Client: The target is the outer-membrane lipoprotein LolB from Arenimonas, or possibly one domain of it: MRALCLCALLALGACRSVPERDVPAPSTAEREAVLAARTDWGFSGRVAYSQAGQGGSARIDWRQTGPVSEVRLSGPLAAGGVRLRVEDGQAQVFDAAGDLLAEGEADAVFAHWLSVPLPARDLTAGLRAYWPDSPERTAAALSGSVRSQSWDWRYSAWWPGPVVLPRQLEVQAGDARLRVVIEQWREGGGD

The starting minibinder is: SSDEDRPILLRIFIEKDGRVFVLIRFRKGVEVDPELLREVREKARELEREGPKSSPRRLRQMIYGLVSLFKELERKAEEARRAAAQ

Co-folded model of the target and the binder:
Amino acid sequence: MRALCLCALLALGACRSVPERDVPAPSTAEREAVLAARTDWGFSGRVAYSQAGQGGSARIDWRQTGPVSEVRLSGPLAAGGVRLRVEDGQAQVFDAAGDLLAEGEADAVFAHWLSVPLPARDLTAGLRAYWPDSPERTAAALSGSVRSQSWDWRYSAWWPGPVVLPRQLEVQAGDARLRVVIEQWREGGGD
Amino acid sequence: SSDEDRPILLRIFIEKDGRVFVLIRFRKGVEVDPELLREVREKARELEREGPKSSPRRLRQMIYGLVSLFKELERKAEEARRAAAQ
Repeated sequence: MRALCLCALLALGACRSVPERDVPAPSTAEREAVLAARTDWGFSGRVAYSQAGQGGSARIDWRQTGPVSEVRLSGPLAAGGVRLRVEDGQAQVFDAAGDLLAEGEADAVFAHWLSVPLPARDLTAGLRAYWPDSPERTAAALSGSVRSQSWDWRYSAWWPGPVVLPRQLEVQAGDARLRVVIEQWREGGGD
Repeated sequence: SSDEDRPILLRIFIEKDGRVFVLIRFRKGVEVDPELLREVREKARELEREGPKSSPRRLRQMIYGLVSLFKELERKAEEARRAAAQ
């Protein structure tokens, strides 16, 4: 006889009970200690900017060495390639050949040279979901969203691991919106 | 000629909340006097730091001082460009 109703199977386990969804976060204190010690780091990925229904996209490579941020943008948003160096709230913009194109206060360079207003002082904190001077903001970010300096940060995907780090996030004020997709984090600034 | 023909360009922004920002643009390949550029940078940072705390009269004085120094930087950059073209 044979009643092969194995179809009952349908395997509940096959119901994608482990999709790409929330990953349990490590203890906040442990994560903060690791990130505080990791002064050199970086990432590669993609960014998309929009304002008033217009915008663009680029590939991004971020290298952080202590207080110095070095950012390379390439693709349609940054035709020909653009490098930024940011330190102490000041930014310098270089073309692919290394020629200095502009410099000034970082918010001004972003808003008036790149035409991409961004909260420059919060960028390193928001990208890692770690505000060293605000455990409250860090906890809020790890819970999915945080407001800082009139900008809203929203995190929609995370890289798992001993130290949870953002995989996909959006930062917004008014109709200005930047979406960041982080394809790979690097420890030590990664060459 | 237009702003795009100038070897360097200075822009000063005053935001609604009183913050002041200075932006300098450079033509590709421009040569600038490094000491004078340092002085311009110092005055720009002073304007950004002290401008929001200053009376309108003092703010104007700081802006004029920065612009005057920048014009000297621009003049020297133009001289260097002409010398390189001979």

Consultant: Every structure and effect discussed here is a model's prediction, and none has been tested by experiment.

Client: What does Phe21Tyr/Arg41Gln do to the binder?

Consultant: It is predicted to bind worse, so the starting design remains the parent sequence. Phe21, on the binder's second strand, lies against target Glu105 and Ala108, while Arg41, on its first helix, forms a salt bridge with target Glu103. Neither replacement holds a steady contact, and the binder sits differently. Losing the charge pair may matter, but this trial cannot separate the edits.

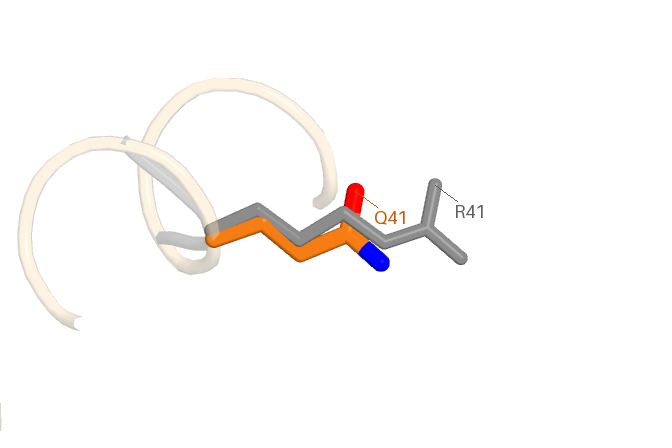
Arg41Gln, with the old binder laid onto the new pose and no target residue near enough to draw; close-ups show old side chains in gray, new ones in orange and target residues in blue. The close-ups each come from a single predicted structure, whose polar contacts are dashed; a bond that most other predictions lack is treated as absent in the text.

Client: And Lys28Asn, in the loop after the second strand?

Consultant: Predicted binding is reduced. Lys28 rests against target Leu101, whereas asparagine only grazes Asp95 and Asp99. A shorter, neutral side chain is probably a poorer match for that acidic target loop.

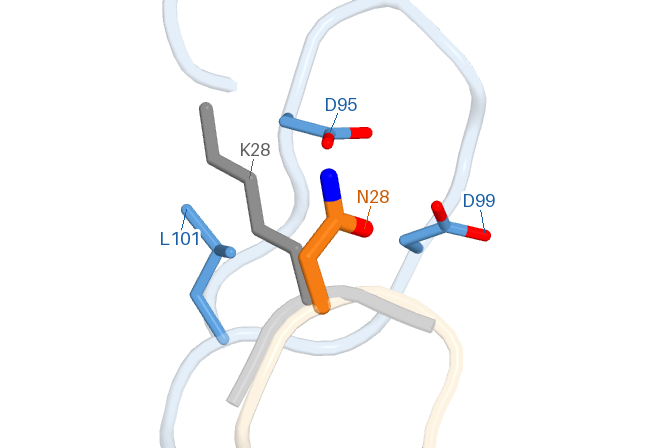
Lys28Asn beside target Asp95, Asp99 and Leu101.

Client: How about Arg25Met, on the second strand?

Consultant: This is predicted to stabilize the complex, and it becomes the parent sequence. Arg25 hydrogen-bonds to the backbone of target His112 and leans on Trp113. Methionine gives up the hydrogen bond but keeps the tryptophan contact, which suggests that a flexible, nonpolar side chain suits this spot on the target's helix better than a charged one.

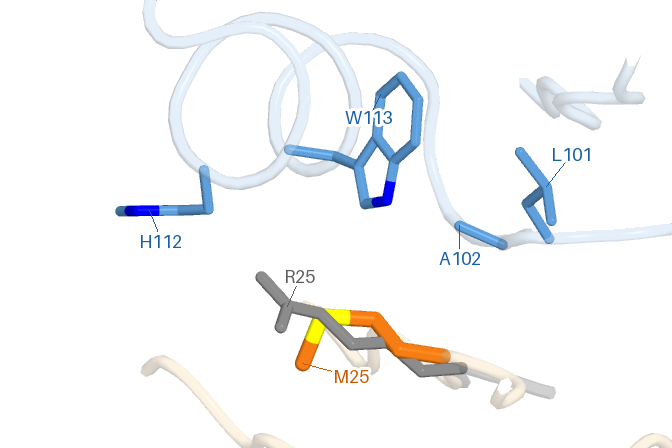
Arg25Met with target Leu101, Ala102, His112 and Trp113.

Client: What happens with Phe26Ala, one residue along?

Consultant: The binder is far less likely to bind, by the model. Phe26 spreads across target Leu100, Leu101, Ala102 and Glu103, and its backbone hydrogen-bonds to that of Leu101. With alanine, the binder cannot be placed reliably. Alanine could still make the backbone bond, so the missing ring is the likely cause.

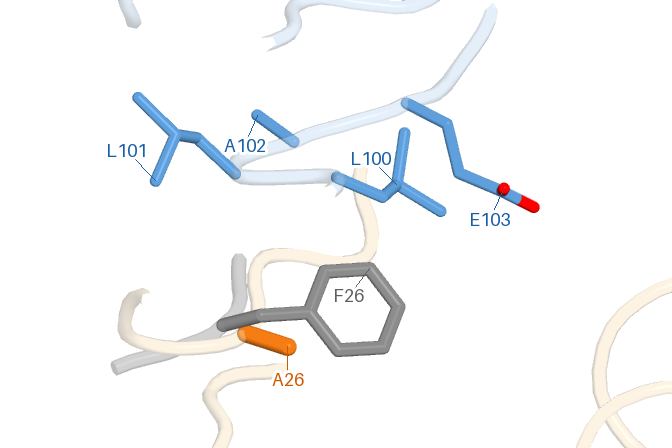
Phe26Ala laid onto the earlier design's pose, with target Leu100, Leu101, Ala102 and Glu103.

Client: What about Arg19Lys/Leu23Phe?

Consultant: The pair scores below the parent sequence. Both sit on the second strand. Arg19 only brushes target Asp107, and lysine has no lasting contact. Leu23 touches target Val109, and phenylalanine adds Ala102 and Trp113. Broader contact brings no benefit here; the ring may crowd the site, though either edit could be responsible.

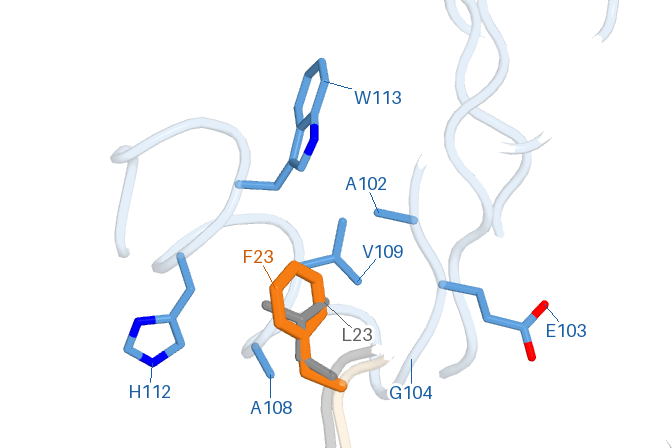
Leu23Phe among target residues including Ala102, Val109, His112 and Trp113.

Client: And Glu48Asp, on the first helix?

Consultant: Predicted binding is essentially unchanged, and Glu48 stays. Glutamate lies against target Glu105, while the shorter aspartate just skims Gln90 and Glu105. That contact between two acidic residues seems to contribute little.

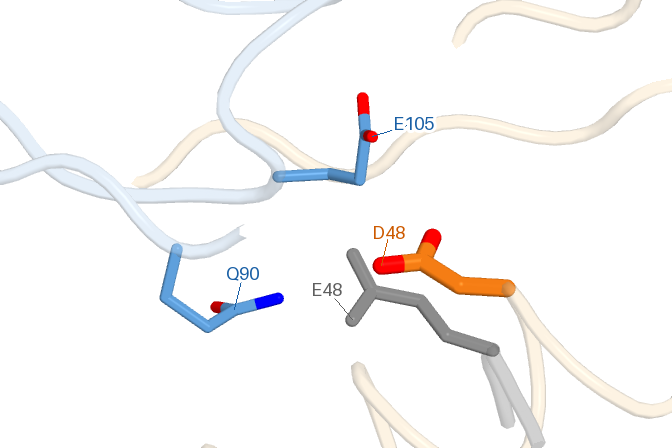
Glu48Asp near target Gln90 and Glu105.

Client: How does Phe26Leu/Arg45Gln fare?

Consultant: It is predicted to destabilize the complex severely, leaving no dependable binding position. Arg45, on the first helix, has only a glancing contact with target Gln90, whereas Phe26 covers the stretch from Leu100 to Glu103. Given the alanine result, I suspect leucine cannot replace the flat ring, although the edits come together.

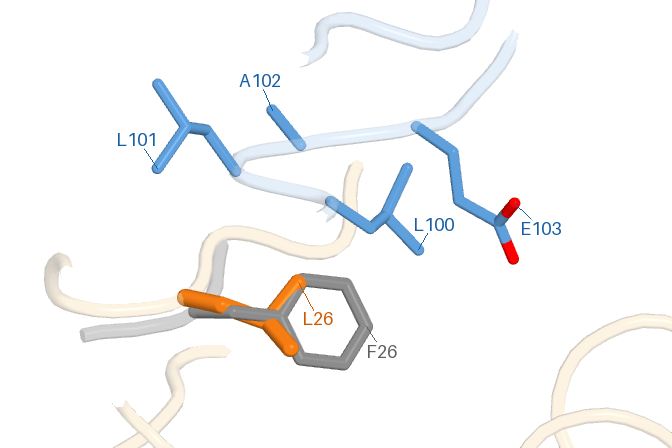
Phe26Leu with target Leu100, Leu101, Ala102 and Glu103.

Client: What does Gly29Leu do?

Consultant: It scores far below the parent sequence. Gly29, in the binder's loop, scarcely meets target Asp99, yet with leucine the model finds no convincing arrangement. So faint a contact does not explain the loss. Glycine may allow a backbone shape the loop needs, or there may be no room for a side chain.

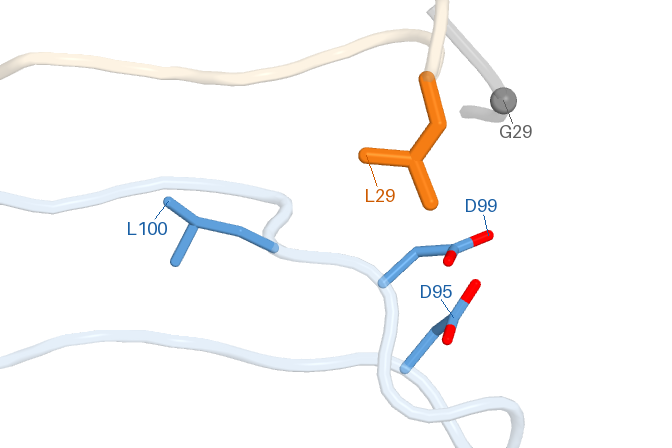
Gly29Leu laid onto the earlier design's pose, near target Asp95, Asp99 and Leu100.

Client: And Ile24Met/Phe26Tyr?

Consultant: This variant is predicted to bind better, and both edits enter the parent sequence. Met24 keeps the backbone hydrogen bond with target Glu103, though not isoleucine's close packing against it. Tyr26 retains everything phenylalanine does and adds a hydrogen bond to Glu103, as its hydroxyl would allow. Binder Glu48 also gains a hydrogen bond to target Gln90. An aromatic ring with a polar tip plausibly suits this partly greasy, partly acidic surface, but neither edit can take the credit alone.

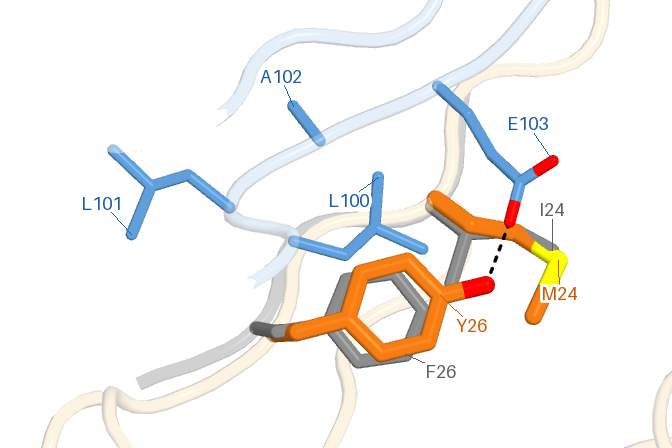
Phe26Tyr and Ile24Met with target Leu100, Leu101, Ala102 and Glu103.

Client: What comes of Phe13Leu/Glu48Lys?

Consultant: Predicted binding is sharply reduced. Phe13, on the first strand, sits against target His112, a contact leucine fails to hold. Lys48 still touches target Glu105 but loses the hydrogen bond to Gln90, and binder Arg45 loses its own contact with Gln90. The lysine forms no salt bridge despite its acidic neighbor. Either edit, or both, could account for the drop.

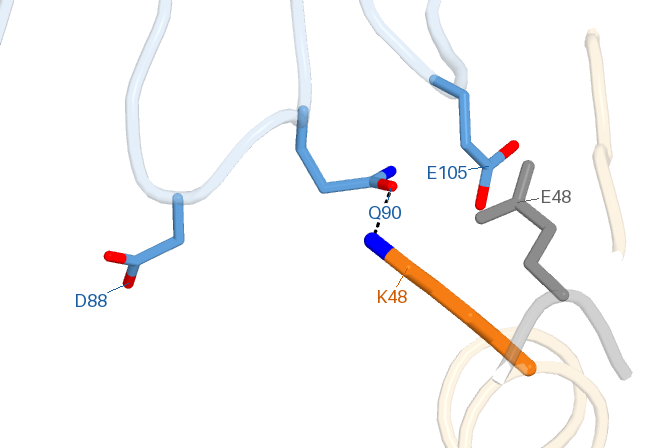
Glu48Lys near target Asp88, Gln90 and Glu105.

Client: What about Tyr26Arg?

Consultant: By the model, it is much less likely to bind. Arginine keeps the backbone bond to target Leu101, but its packing shrinks to Leu100 alone, and tyrosine's hydrogen bond to Glu103 disappears. A positive charge near Glu103 apparently cannot make up for the broad face of a ring.

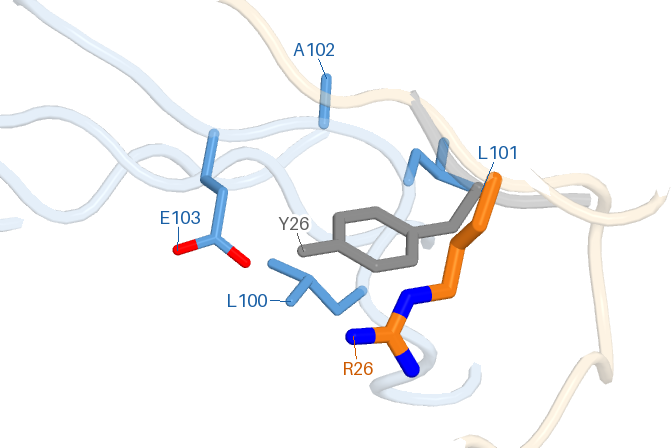
Tyr26Arg with target Leu100, Leu101, Ala102 and Glu103.

Client: And Met24His/Lys28Tyr?

Consultant: Together they are predicted to destabilize the complex greatly. In the parent sequence, Met24 pairs backbones with target Glu103, and Lys28 now forms salt bridges with Asp95 and Asp99. The variant has no trustworthy placement, so its contacts cannot be read. Tyrosine removes the charge those bridges need, and histidine may also disturb the strand pairing.

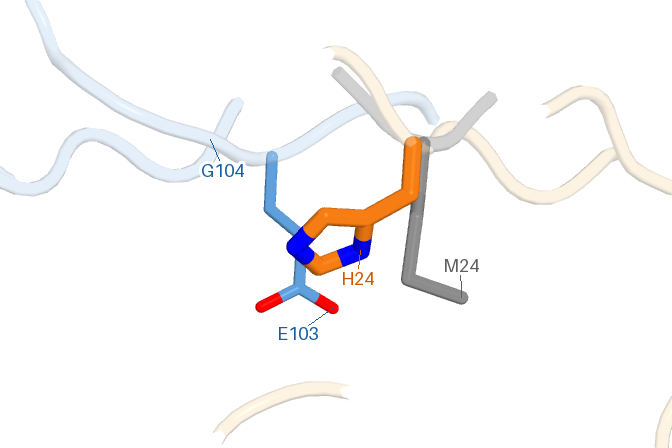
Met24His laid onto the earlier design's pose, beside target Glu103 and Gly104.

Client: How does Met24Asn/Tyr26Met do?

Consultant: It is predicted to bind far worse, and where the binder would sit is uncertain. Both original residues hydrogen-bond to the target's strand, at Glu103 and Leu101 respectively. Asparagine generally favors strands less than methionine does, and methionine at 26 lacks the ring. The latter fits the other nonaromatic replacements there, though the blame cannot be divided.

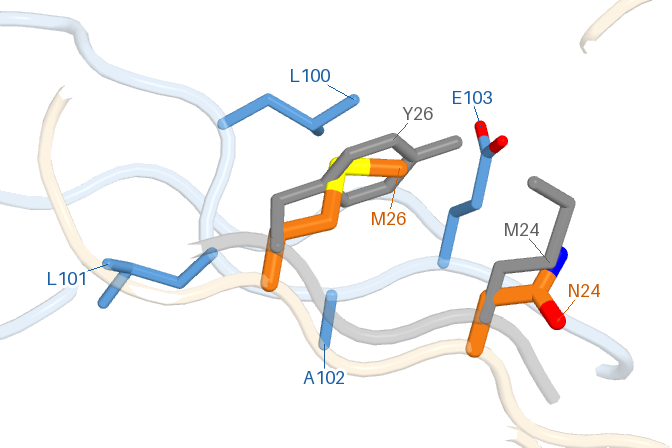
Tyr26Met and Met24Asn with target Leu100, Leu101, Ala102 and Glu103.

Client: What does Leu23Met change?

Consultant: It scores about level with the parent sequence, which keeps Leu23. Methionine preserves the contact with target Val109 and also reaches His112. Either medium-sized nonpolar side chain seems adequate against this helix, and, as with phenylalanine, touching more residues brings no evident gain.

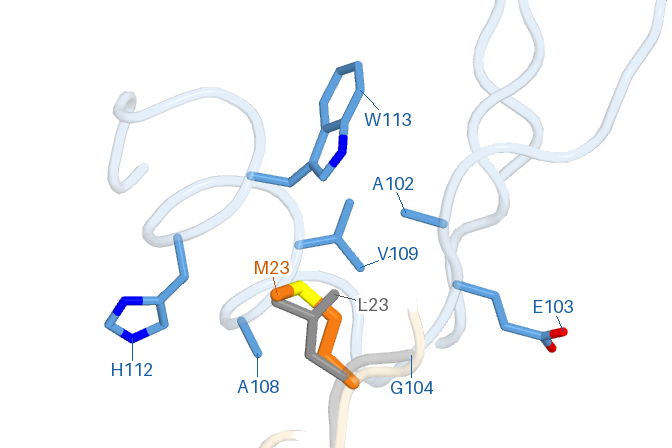
Leu23Met among target residues including Ala102, Val109, His112 and Trp113.

Client: And Lys28Met?

Consultant: Predicted binding is reduced. The salt bridges with target Asp95 and Asp99 give way to a faint touch on Asp95. Methionine has much of lysine's length but no charge, so this result, alongside asparagine's, points to the positive charge as the useful feature.

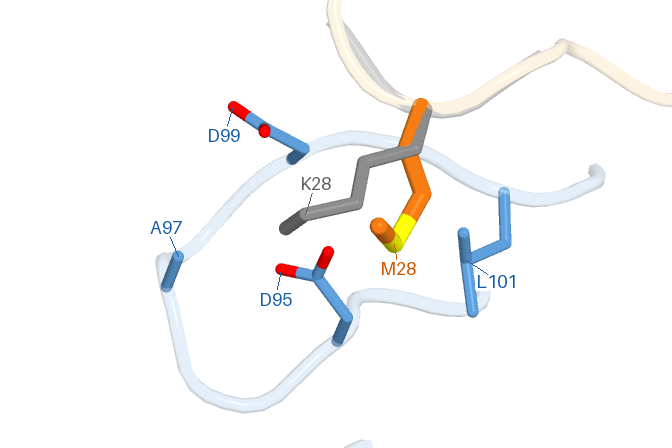
Lys28Met near target Asp95, Ala97, Asp99 and Leu101.

Client: What about Val22Ser, on the second strand?

Consultant: It scores well below the parent sequence, a large drop. Serine keeps valine's backbone hydrogen bond with target Glu105, but other binder residues let go: Phe13 of His112, Met25 of Trp113 and Arg45 of Gln90. The effect looks indirect. Valine favors strands and may brace the binder's fold, keeping those side chains in position.

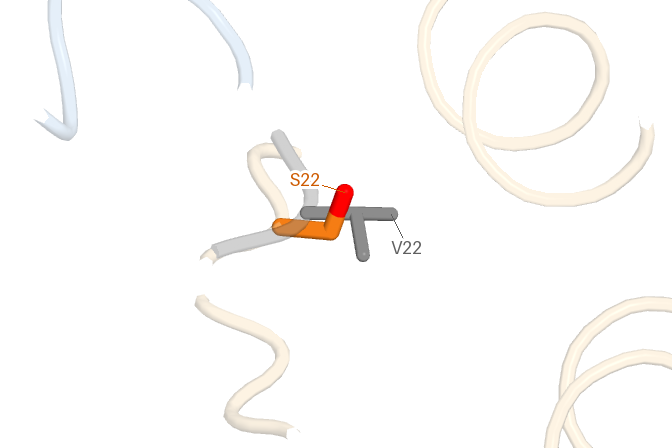
Val22Ser, with no target residue close enough to be drawn.

Client: How does Phe21Lys turn out?

Consultant: The binder is more likely to bind, by the model, and Lys21 joins the parent sequence. Phenylalanine here touches target Glu105, Asp107 and Ala108; lysine keeps Glu105 and Ala108. Binder Phe13 gains a contact with Ala108, while Arg45 loses its contact with Gln90. A flexible, positive side chain may suit these acidic surroundings better than a ring, although no salt bridge appears.

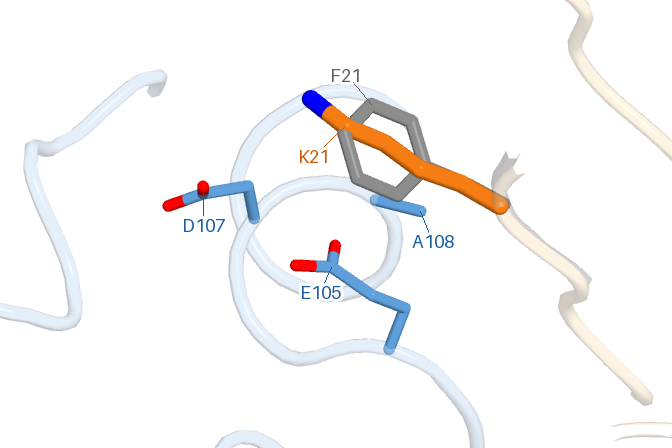
Phe21Lys with target Glu105, Asp107 and Ala108.

Client: And Arg41Val?

Consultant: This is predicted to destabilize the complex markedly. Arginine's salt bridge with target Glu103 is lost, and valine hardly reaches that residue. Binder Met24, which lies against Glu103 in the current parent sequence, loses that packing too. Lys28 gains packing against Asp95 and Leu101, without compensating. Since the earlier glutamine variant also lacks the bridge, a long, positive side chain appears important here.

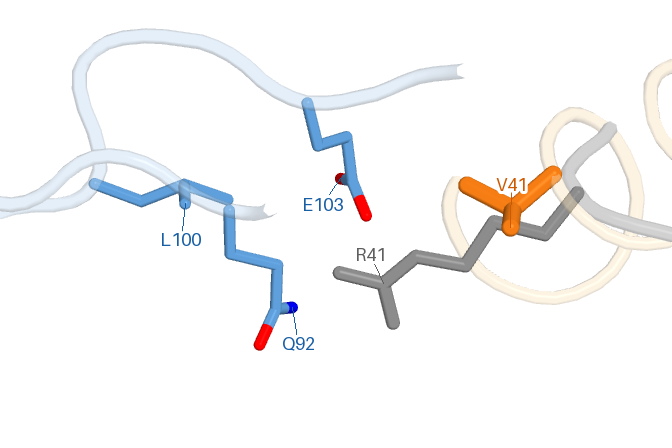
Arg41Val near target Gln92, Leu100 and Glu103.

Client: Which design is best overall?

Consultant: The one carrying Phe21Lys/Ile24Met/Arg25Met/Phe26Tyr. It is predicted to bind far better than the starting design, with a confidently modelled interface.

Its sequence is: SSDEDRPILLRIFIEKDGRVKVLMMYRKGVEVDPELLREVREKARELEREGPKSSPRRLRQMIYGLVSLFKELERKAEEARRAAAQ

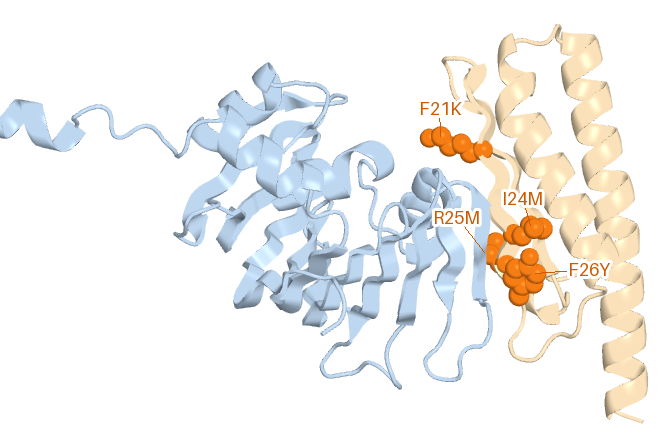
The whole final complex, with the target pale blue, the binder pale orange and the side chains that differ from the start as orange spheres.

Client: So what does this target want from a binder?

Consultant: The predictions favor a binder strand paired with the target's, through backbone hydrogen bonds from binder positions 22, 24 and 26 to target Glu105, Glu103 and Leu101. Position 26 needs an aromatic ring, with tyrosine in the best design, and valine at 22 seems to support the arrangement.

Against the target's helix, they favor nonpolar side chains: phenylalanine at 13 for Ala108 and His112, leucine or methionine at 23 for Val109, and methionine at 25 for Trp113. The acidic patches call for long, positive ones: Lys28 for Asp95 and Asp99, Arg41 for Glu103, and Lys21 beside Glu105. That preference has limits, since the best design keeps Glu48, hydrogen-bonded to target Gln90.

The predictions argue against removing the ring at 26, even for a positive charge, neutralizing 28 or 41, putting serine at 22, or replacing Gly29 with something bulky. Extra contacts alone, as at position 23, are no reason to expect tighter binding.